The target is gamma-glutamylcyclotransferase from Myxinidae.

Target sequence: MAAENTFLYFAFGSNLLRERLQMTCPSAYKVAIGRIKDYCLGFSSFSGTRNQWNGGTATILSSAGVEVWGVVWCISNNEEECLNIQEGVHKGQYSMVEVAVELDKSEPTILHCKSFKMNHFEPSYPSPQYAKVLLLGAERNALPPHYLHTLQSIKTNGSKAPVPIWDKLQSILRQSNPTTAP

Starting binder sequence: MKSIEEEVREFIERNIEEKDPYEILQLLREELDKKGASRESTREYLELFFDIYDERNGYSIFIDV

Predicted structure:
Amino acid sequence: MAAENTFLYFAFGSNLLRERLQMTCPSAYKVAIGRIKDYCLGFSSFSGTRNQWNGGTATILSSAGVEVWGVVWCISNNEEECLNIQEGVHKGQYSMVEVAVELDKSEPTILHCKSFKMNHFEPSYPSPQYAKVLLLGAERNALPPHYLHTLQSIKTNGSKAPVPIWDKLQSILRQSNPTTAP
Amino acid sequence: MKSIEEEVREFIERNIEEKDPYEILQLLREELDKKGASRESTREYLELFFDIYDERNGYSIFIDV
């Protein structure tokens, strides 16, 4: 069998957090941070259906003069199908799109990356837990301070319902940052 | 002969009391790789895995971005 190649994935939501993305795509590693121009970040439901986050999940929307910051991940091709299925591509929730990502470097560099866009925008506030994962991922990857400020302003639905994936992520993060025991 | 759907349901049932959905997903992927499953077959198993979990919970438990 020929060795599997990789693809580039631009993440702008909860997959900004490496530990989250690696739950589905263990091969993922960071290439760079960057931005896509003429998009804005939005939060949407899928036909009013519930999901694990108890709220809207991120999408990108065409928006002249606006930009979305994120992380470019490099992922093994043999993990692409699982990522597509996780994002509900087979159910028509998100579609794969190609985006031109301008890297955060002194020299202009454009990478053409796979990303996801919600097929039908139905505005819906994210849960506090989703917003926390998104912001944590953005902070850990050092997205620009002006963008972090906008993320900190995200309104949430205030849901206090348990989000099991958030609990799992907190457990994973504690293990990767061990505390000193007496 | 078990259908692929039956295989996936039984795989989930064997593990669901001790493992979370992402742990079970990783185990399934390891089994498919060990079997030498084709890309197309792997896709079918994975689609069923996600759909069965959505059915069991009454909502999407994996969706992200």

Every structure and binding outcome described here is a computational prediction, and none has been measured.

## Variant 1: A shorter amide

Q26N is predicted to be a non-event for binding. In the binder's second helix, Q26 only grazes target M23, whereas the shorter N26 forms a hydrogen bond to that residue's backbone. The new bond brings no evident benefit, perhaps because water can satisfy the same polar groups. The starting design remains the baseline, the best design so far.

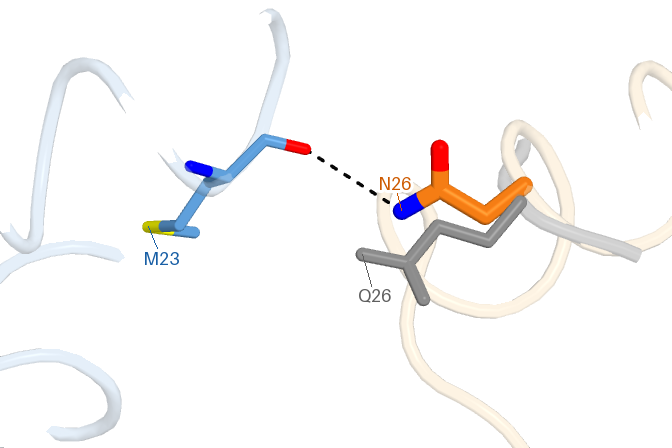
Q26N beside target M23, with the old side chain in gray, the new one in orange and target residues in blue. Throughout, dashed lines are the polar contacts of just the one model drawn; some don't hold up in repeat predictions, and the text doesn't count them.

## Variant 2: Larger hydrophobic residues

L25M + L46F + V65Y greatly weakens predicted binding. Binder position 25 shifts from target C82 to T24, while F46, in the third helix, stays against C82. At the tip of the binder's C-terminal tail, Y65 still lies against target Y94 and F116 but loses the backbone bonds that V65 makes to N15.

Elsewhere, binder Y22 loses its hydrogen bond to target R20, and binder R43 its salt bridge to target E81. The added bulk may displace the binder, though no one mutation can be blamed. The baseline is unchanged.

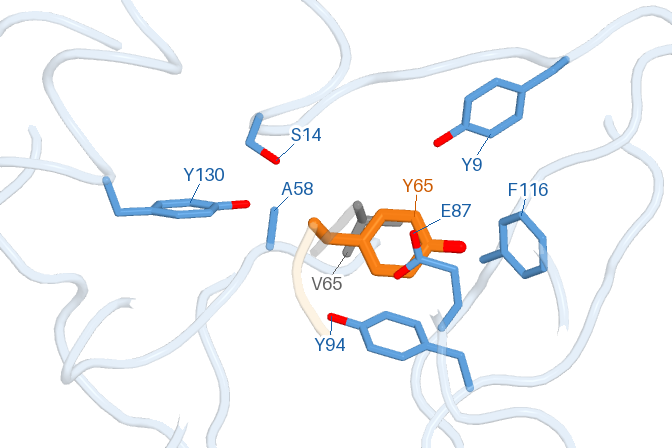
V65Y among target Y9, S14, A58, E87, Y94, F116 and Y130.

## Variant 3: Two aromatic substitutions

The binder carrying E47F + F62Y falls far short of the baseline in predicted binding. In the baseline, E47 of the third helix rests on target I85 and H90, and F62 in the tail makes a backbone bond to target Q52. The variant has no reliable bound structure, so contacts cannot explain the loss. A rigid ring at position 47 might crowd the target helix, but the two mutations are not separated here. The pair is discarded.

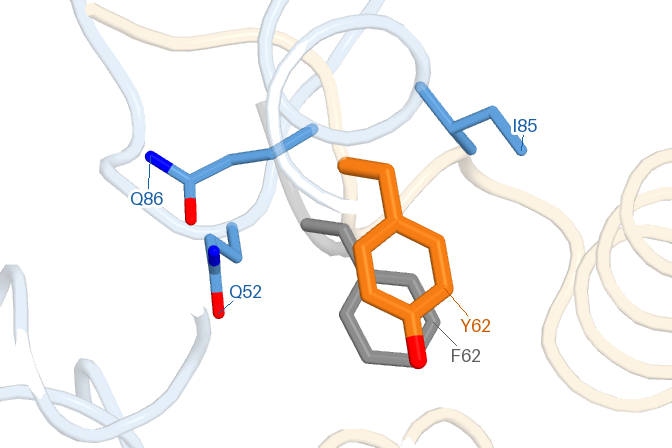
F62Y with target Q52, I85 and Q86.

## Variant 4: A charge reversal

D64K is, by prediction, a large loss for binding. Binder D64 forms a salt bridge with target R20, hydrogen-bonds to S14 and lies against W53. With lysine there, the model cannot place the binder with confidence. A long, positive side chain probably suits this site poorly because it would sit near the positive R20. The baseline keeps D64.

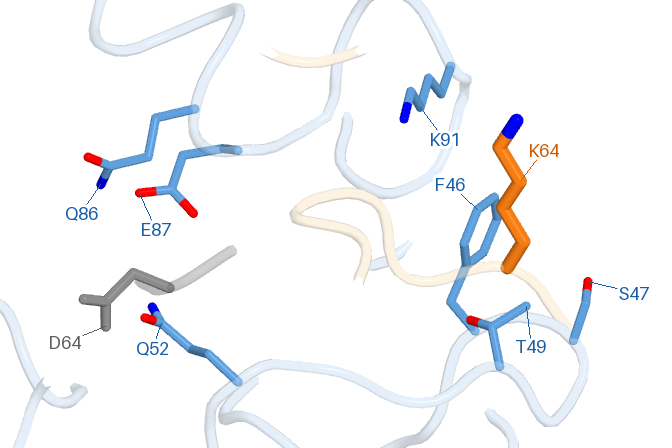
D64K laid onto the earlier design's pose, with target F46, S47, T49, Q52, Q86, E87 and K91.

## Variant 5: Aliphatic substitutions

E23M + L46I + V65L sharply weakens binding in the model. Binder position 23 makes no lasting contact as either residue, and I46 adds target I85 to the existing contact with C82. L65 gains packing on target F12 but, like Y65 before it, loses the backbone bonds to N15. Binder Y22 again loses its bond to target R20.

These shared changes suggest that position 65 influences how the whole binder sits, although both variants also alter position 46. None of the three mutations is kept.

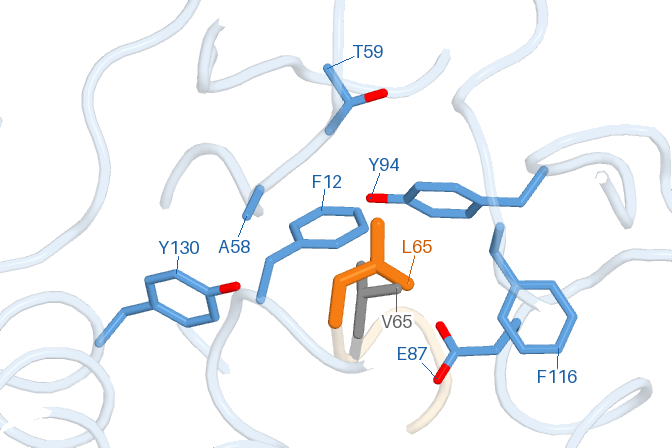
V65L among target F12, A58, T59, E87, Y94, F116 and Y130.

## Variant 6: Changes across two helices

With Y22M + R29Y + L46K, the binder is expected to underperform the baseline by a wide margin. Binder Y22 normally packs against target R20, M23 and I165, R29 bonds to the backbone of target T24, and both R29 and L46 touch target C82. No dependable pose emerges for the variant. Removing the ring at 22 and putting a charge into the nonpolar contact at 46 are both plausible causes. The baseline stands.

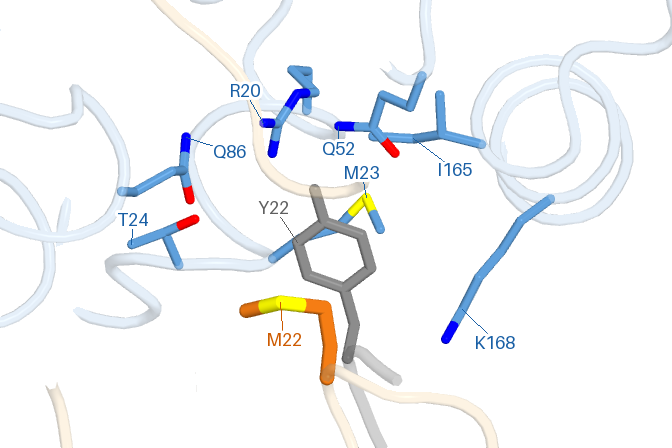
Y22M with target R20, M23, T24, Q52, Q86, I165 and K168.

## Variant 7: An acid and a hydroxyl

R39E + I63T comes out as a non-event for predicted binding. Binder R39 has no stable contact, while E39 brings a negative charge near target E81. In the tail, T63 gives up the contacts of I63 with target N51, Q52 and W53, but bonds to the backbone of Q86. Its neighbor D64 gains a hydrogen bond to target W53. Gains and losses may cancel, and the baseline does not change.

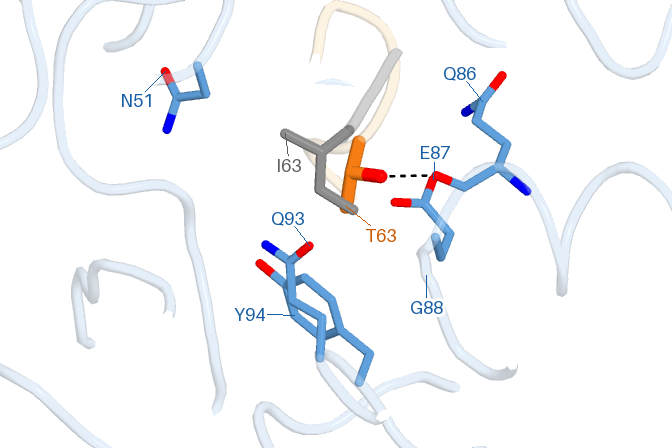
I63T with target N51, Q86, E87, G88, Q93 and Y94.

## Variant 8: The third helix and the tail

R43K + E47I + I63G improves predicted binding. Binder K43 preserves the salt bridge to target E81 and also packs against it. I47 covers target I85 and H90 as E47 does, but with a nonpolar side chain that should suit I85 better. G63 gives up the packing of I63 and forms a backbone-to-backbone bond with target Q86, possibly because glycine lets the tail bend more freely.

Binder E23 also gains a salt bridge to target K168. The credit cannot be divided, and all three mutations enter the new baseline.

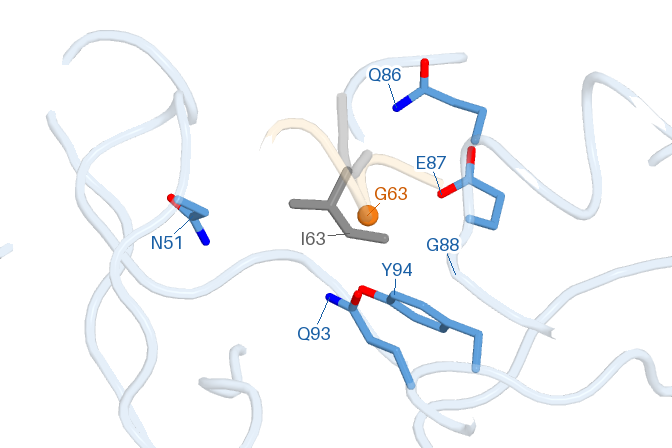
I63G with target N51, Q86, E87, G88, Q93 and Y94.

## Variant 9: Two conservative exchanges

The binder carrying R29K + I61L is predicted to outperform the baseline. Binder position 29 stays against target C82, but its hydrogen bond moves from the backbone of N78 to that of T24. L61 repeats the contacts of I61 with target Q52 and Q86, and binder D64 gains a bond to Q86. These small differences do not clearly explain the improvement. Both mutations are carried forward.

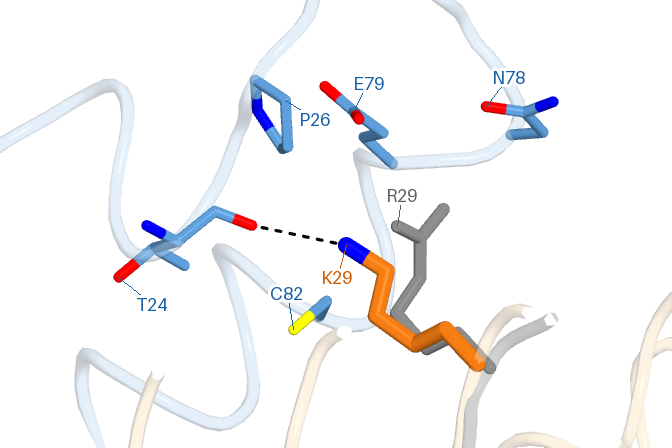
R29K with target T24, P26, N78, E79 and C82.

## Variant 10: Two tyrosines and a leucine

Y22F + Y59S + L61Q is a predicted loss for binding. Binder F22 still packs on target R20, M23 and I165, but without a hydroxyl it loses the bonds to Q52 and Q86. The small S59 no longer reaches target Q52, while Q61 preserves the contacts of L61. Since both tyrosine replacements remove contacts with Q52, a looser hold on that target loop is a reasonable explanation. The baseline is retained.

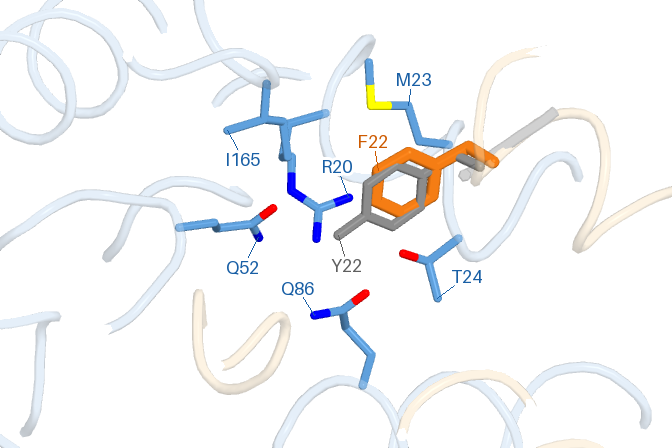
Y22F with target R20, M23, T24, Q52, Q86 and I165.

## Variant 11: Moving the rings

Y22S + Q26Y + V65H greatly weakens modelled binding. Of the target residues that binder Y22 contacts, S22 retains only M23. Y26 lies against target P26 but loses the bonds of Q26 to the M23 and T24 backbones. H65 hydrogen-bonds to target Y9, yet places a polar ring in the largely hydrophobic pocket around F12, Y94 and F116. Any of these changes could contribute, and none is kept.

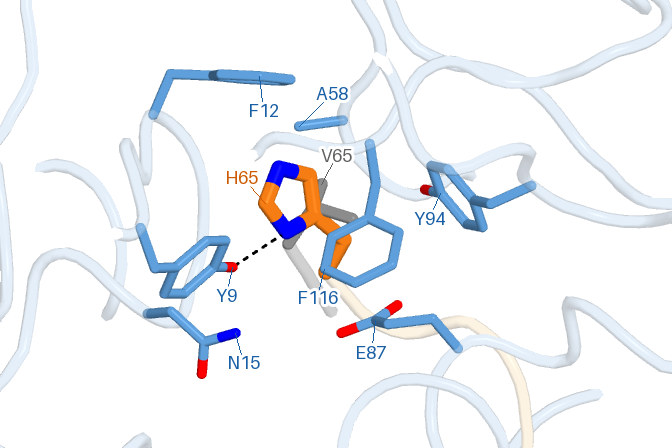
V65H among target Y9, F12, N15, A58, E87, Y94 and F116.

## Variant 12: A smaller residue in the tail

Carrying L61T, the binder roughly matches the baseline in predicted binding. T61 retains the backbone bonds to target Q52 and Q86 and still packs on Q52. Isoleucine, leucine, glutamine and threonine all make these contacts, which suggests that this position works mainly through its backbone. L61 stays in the baseline.

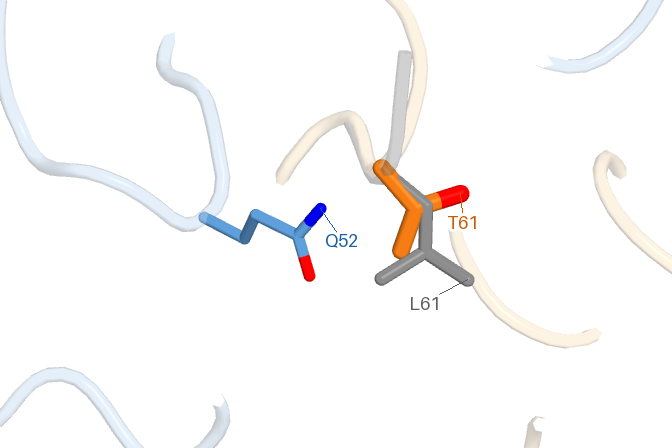
L61T beside target Q52.

## Variant 13: An added hydroxyl

F62Y on its own is a predicted gain for binding. In the current baseline, binder F62 lies against target I85, Q86, G88, H90 and K91. Y62 keeps all of these except Q86 and adds a hydrogen bond to H90. That bond probably accounts for the gain, which comes even though binder D51 loses its salt bridge to target K91.

The same mutation is part of the unsuccessful variant 3, where either E47F or the different starting tail may be responsible. A mutation's value therefore cannot be read from one combination. Y62 joins the baseline.

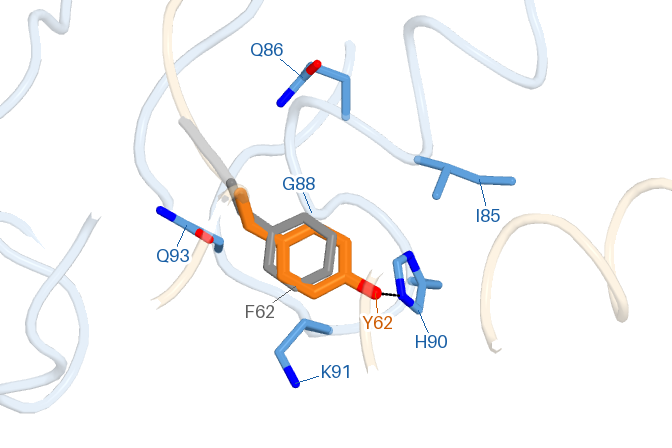
F62Y with target I85, Q86, G88, H90, K91 and Q93.

## Variant 14: Polar residues on the helices

L25K + F50Q weakens predicted binding. Binder L25 packs on target C82, and F50 on I85 and Q86, all along one target helix. K25 leaves C82 to hydrogen-bond with Q86, and Q50 makes only glancing contact. The new polar bond apparently does not repay the lost hydrophobic packing. The baseline keeps L25 and F50.

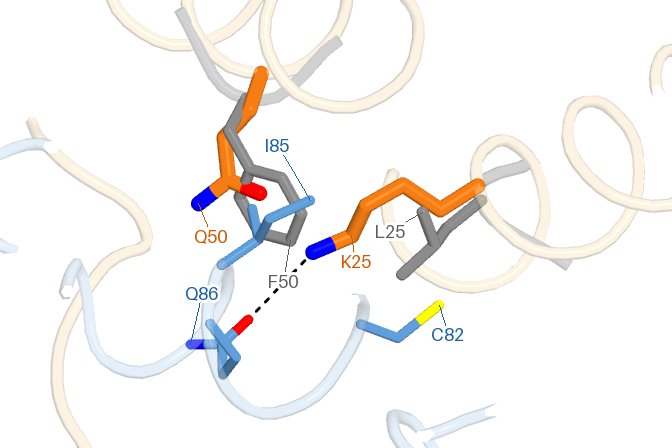
F50Q + L25K with target C82, I85 and Q86.

## Variant 15: Serine and two isoleucines

The binder with L32I + D64S + V65I is expected to bind about as well as the baseline. Binder position 32 has no persistent target contact before or after. S64 replaces the salt bridge to target R20 with a hydrogen bond, and I65 packs on the same target residues as V65, including F12, Y94 and F116. Isoleucine shares valine's branching next to the backbone, which may help it fit. The baseline is unchanged.

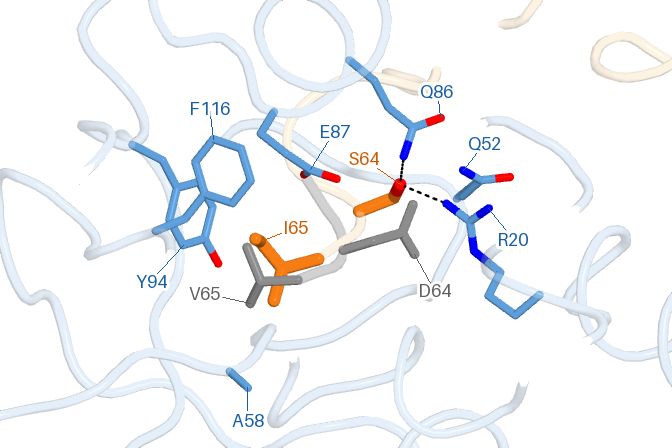
V65I + D64S with target R20, Q52, A58, Q86, E87, Y94 and F116.

## Variant 16: Two smaller polar residues

Q26N + D64S is a non-event for computed binding. Binder N26 keeps the bond to the backbone of target M23 but loses T24 and P26. S64 hydrogen-bonds to target S14, R20 and W53, giving up the salt bridge but also removing a negative charge near target E87. The salt bridge thus seems dispensable, and the earlier D64K loss more likely reflects lysine's charge or length. Neither mutation is adopted.

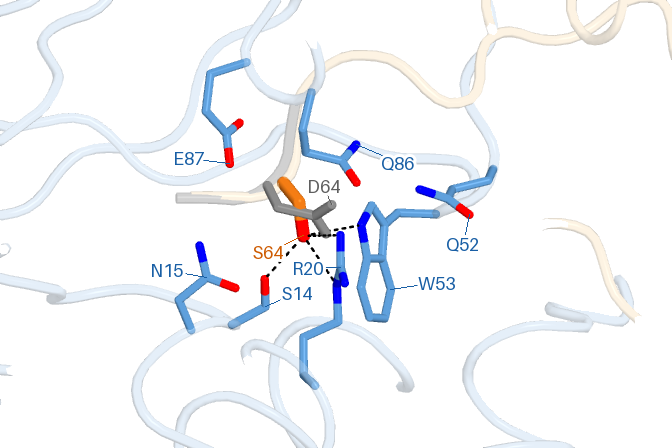
D64S with target S14, N15, R20, Q52, W53, Q86 and E87.

## What the target favors

The best design is variant 13, which carries R29K + R43K + E47I + I61L + F62Y + I63G. It is predicted to bind far better than the starting design, with a confidently modelled interface.

Final binder sequence: MKSIEEEVREFIERNIEEKDPYEILQLLKEELDKKGASRESTKEYLILFFDIYDERNGYSLYGDV

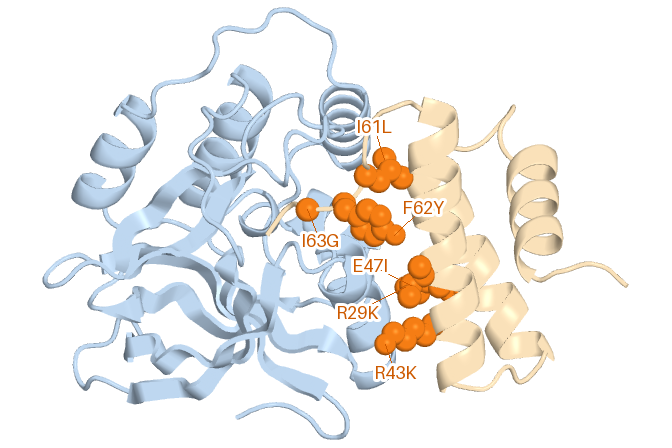
The whole final complex, with the target in pale blue, the binder in pale orange and the side chains that differ from the start as orange spheres.

The predictions favor nonpolar side chains at binder positions 25, 46, 47 and 50, covering target C82 and I85. Around this patch, binder K29 and K43 pair with target E79 and E81, while binder D20 and E23 pair with target K168. Tyrosine is favored at binder position 22, against target R20, M23 and I165, and at 59, against the target loop from R50 to Q52. Most of these preferences come from combined mutations or from contacts alone, so they are tentative.

In the binder's tail, the best-supported gain is tyrosine at 62, which bonds to target H90. Position 61 accepts leucine or threonine, and glycine at 63 allows a backbone bond to target Q86. Position 64 suits a small polar residue, aspartate or serine, and position 65 suits valine or isoleucine in the pocket lined by target F12, A58, Y94 and F116.

The predictions argue most directly against lysine at binder position 64. They also disfavor combinations that replace Y22, put polar residues on the C82 and I85 patch, or place tyrosine, histidine or leucine at position 65.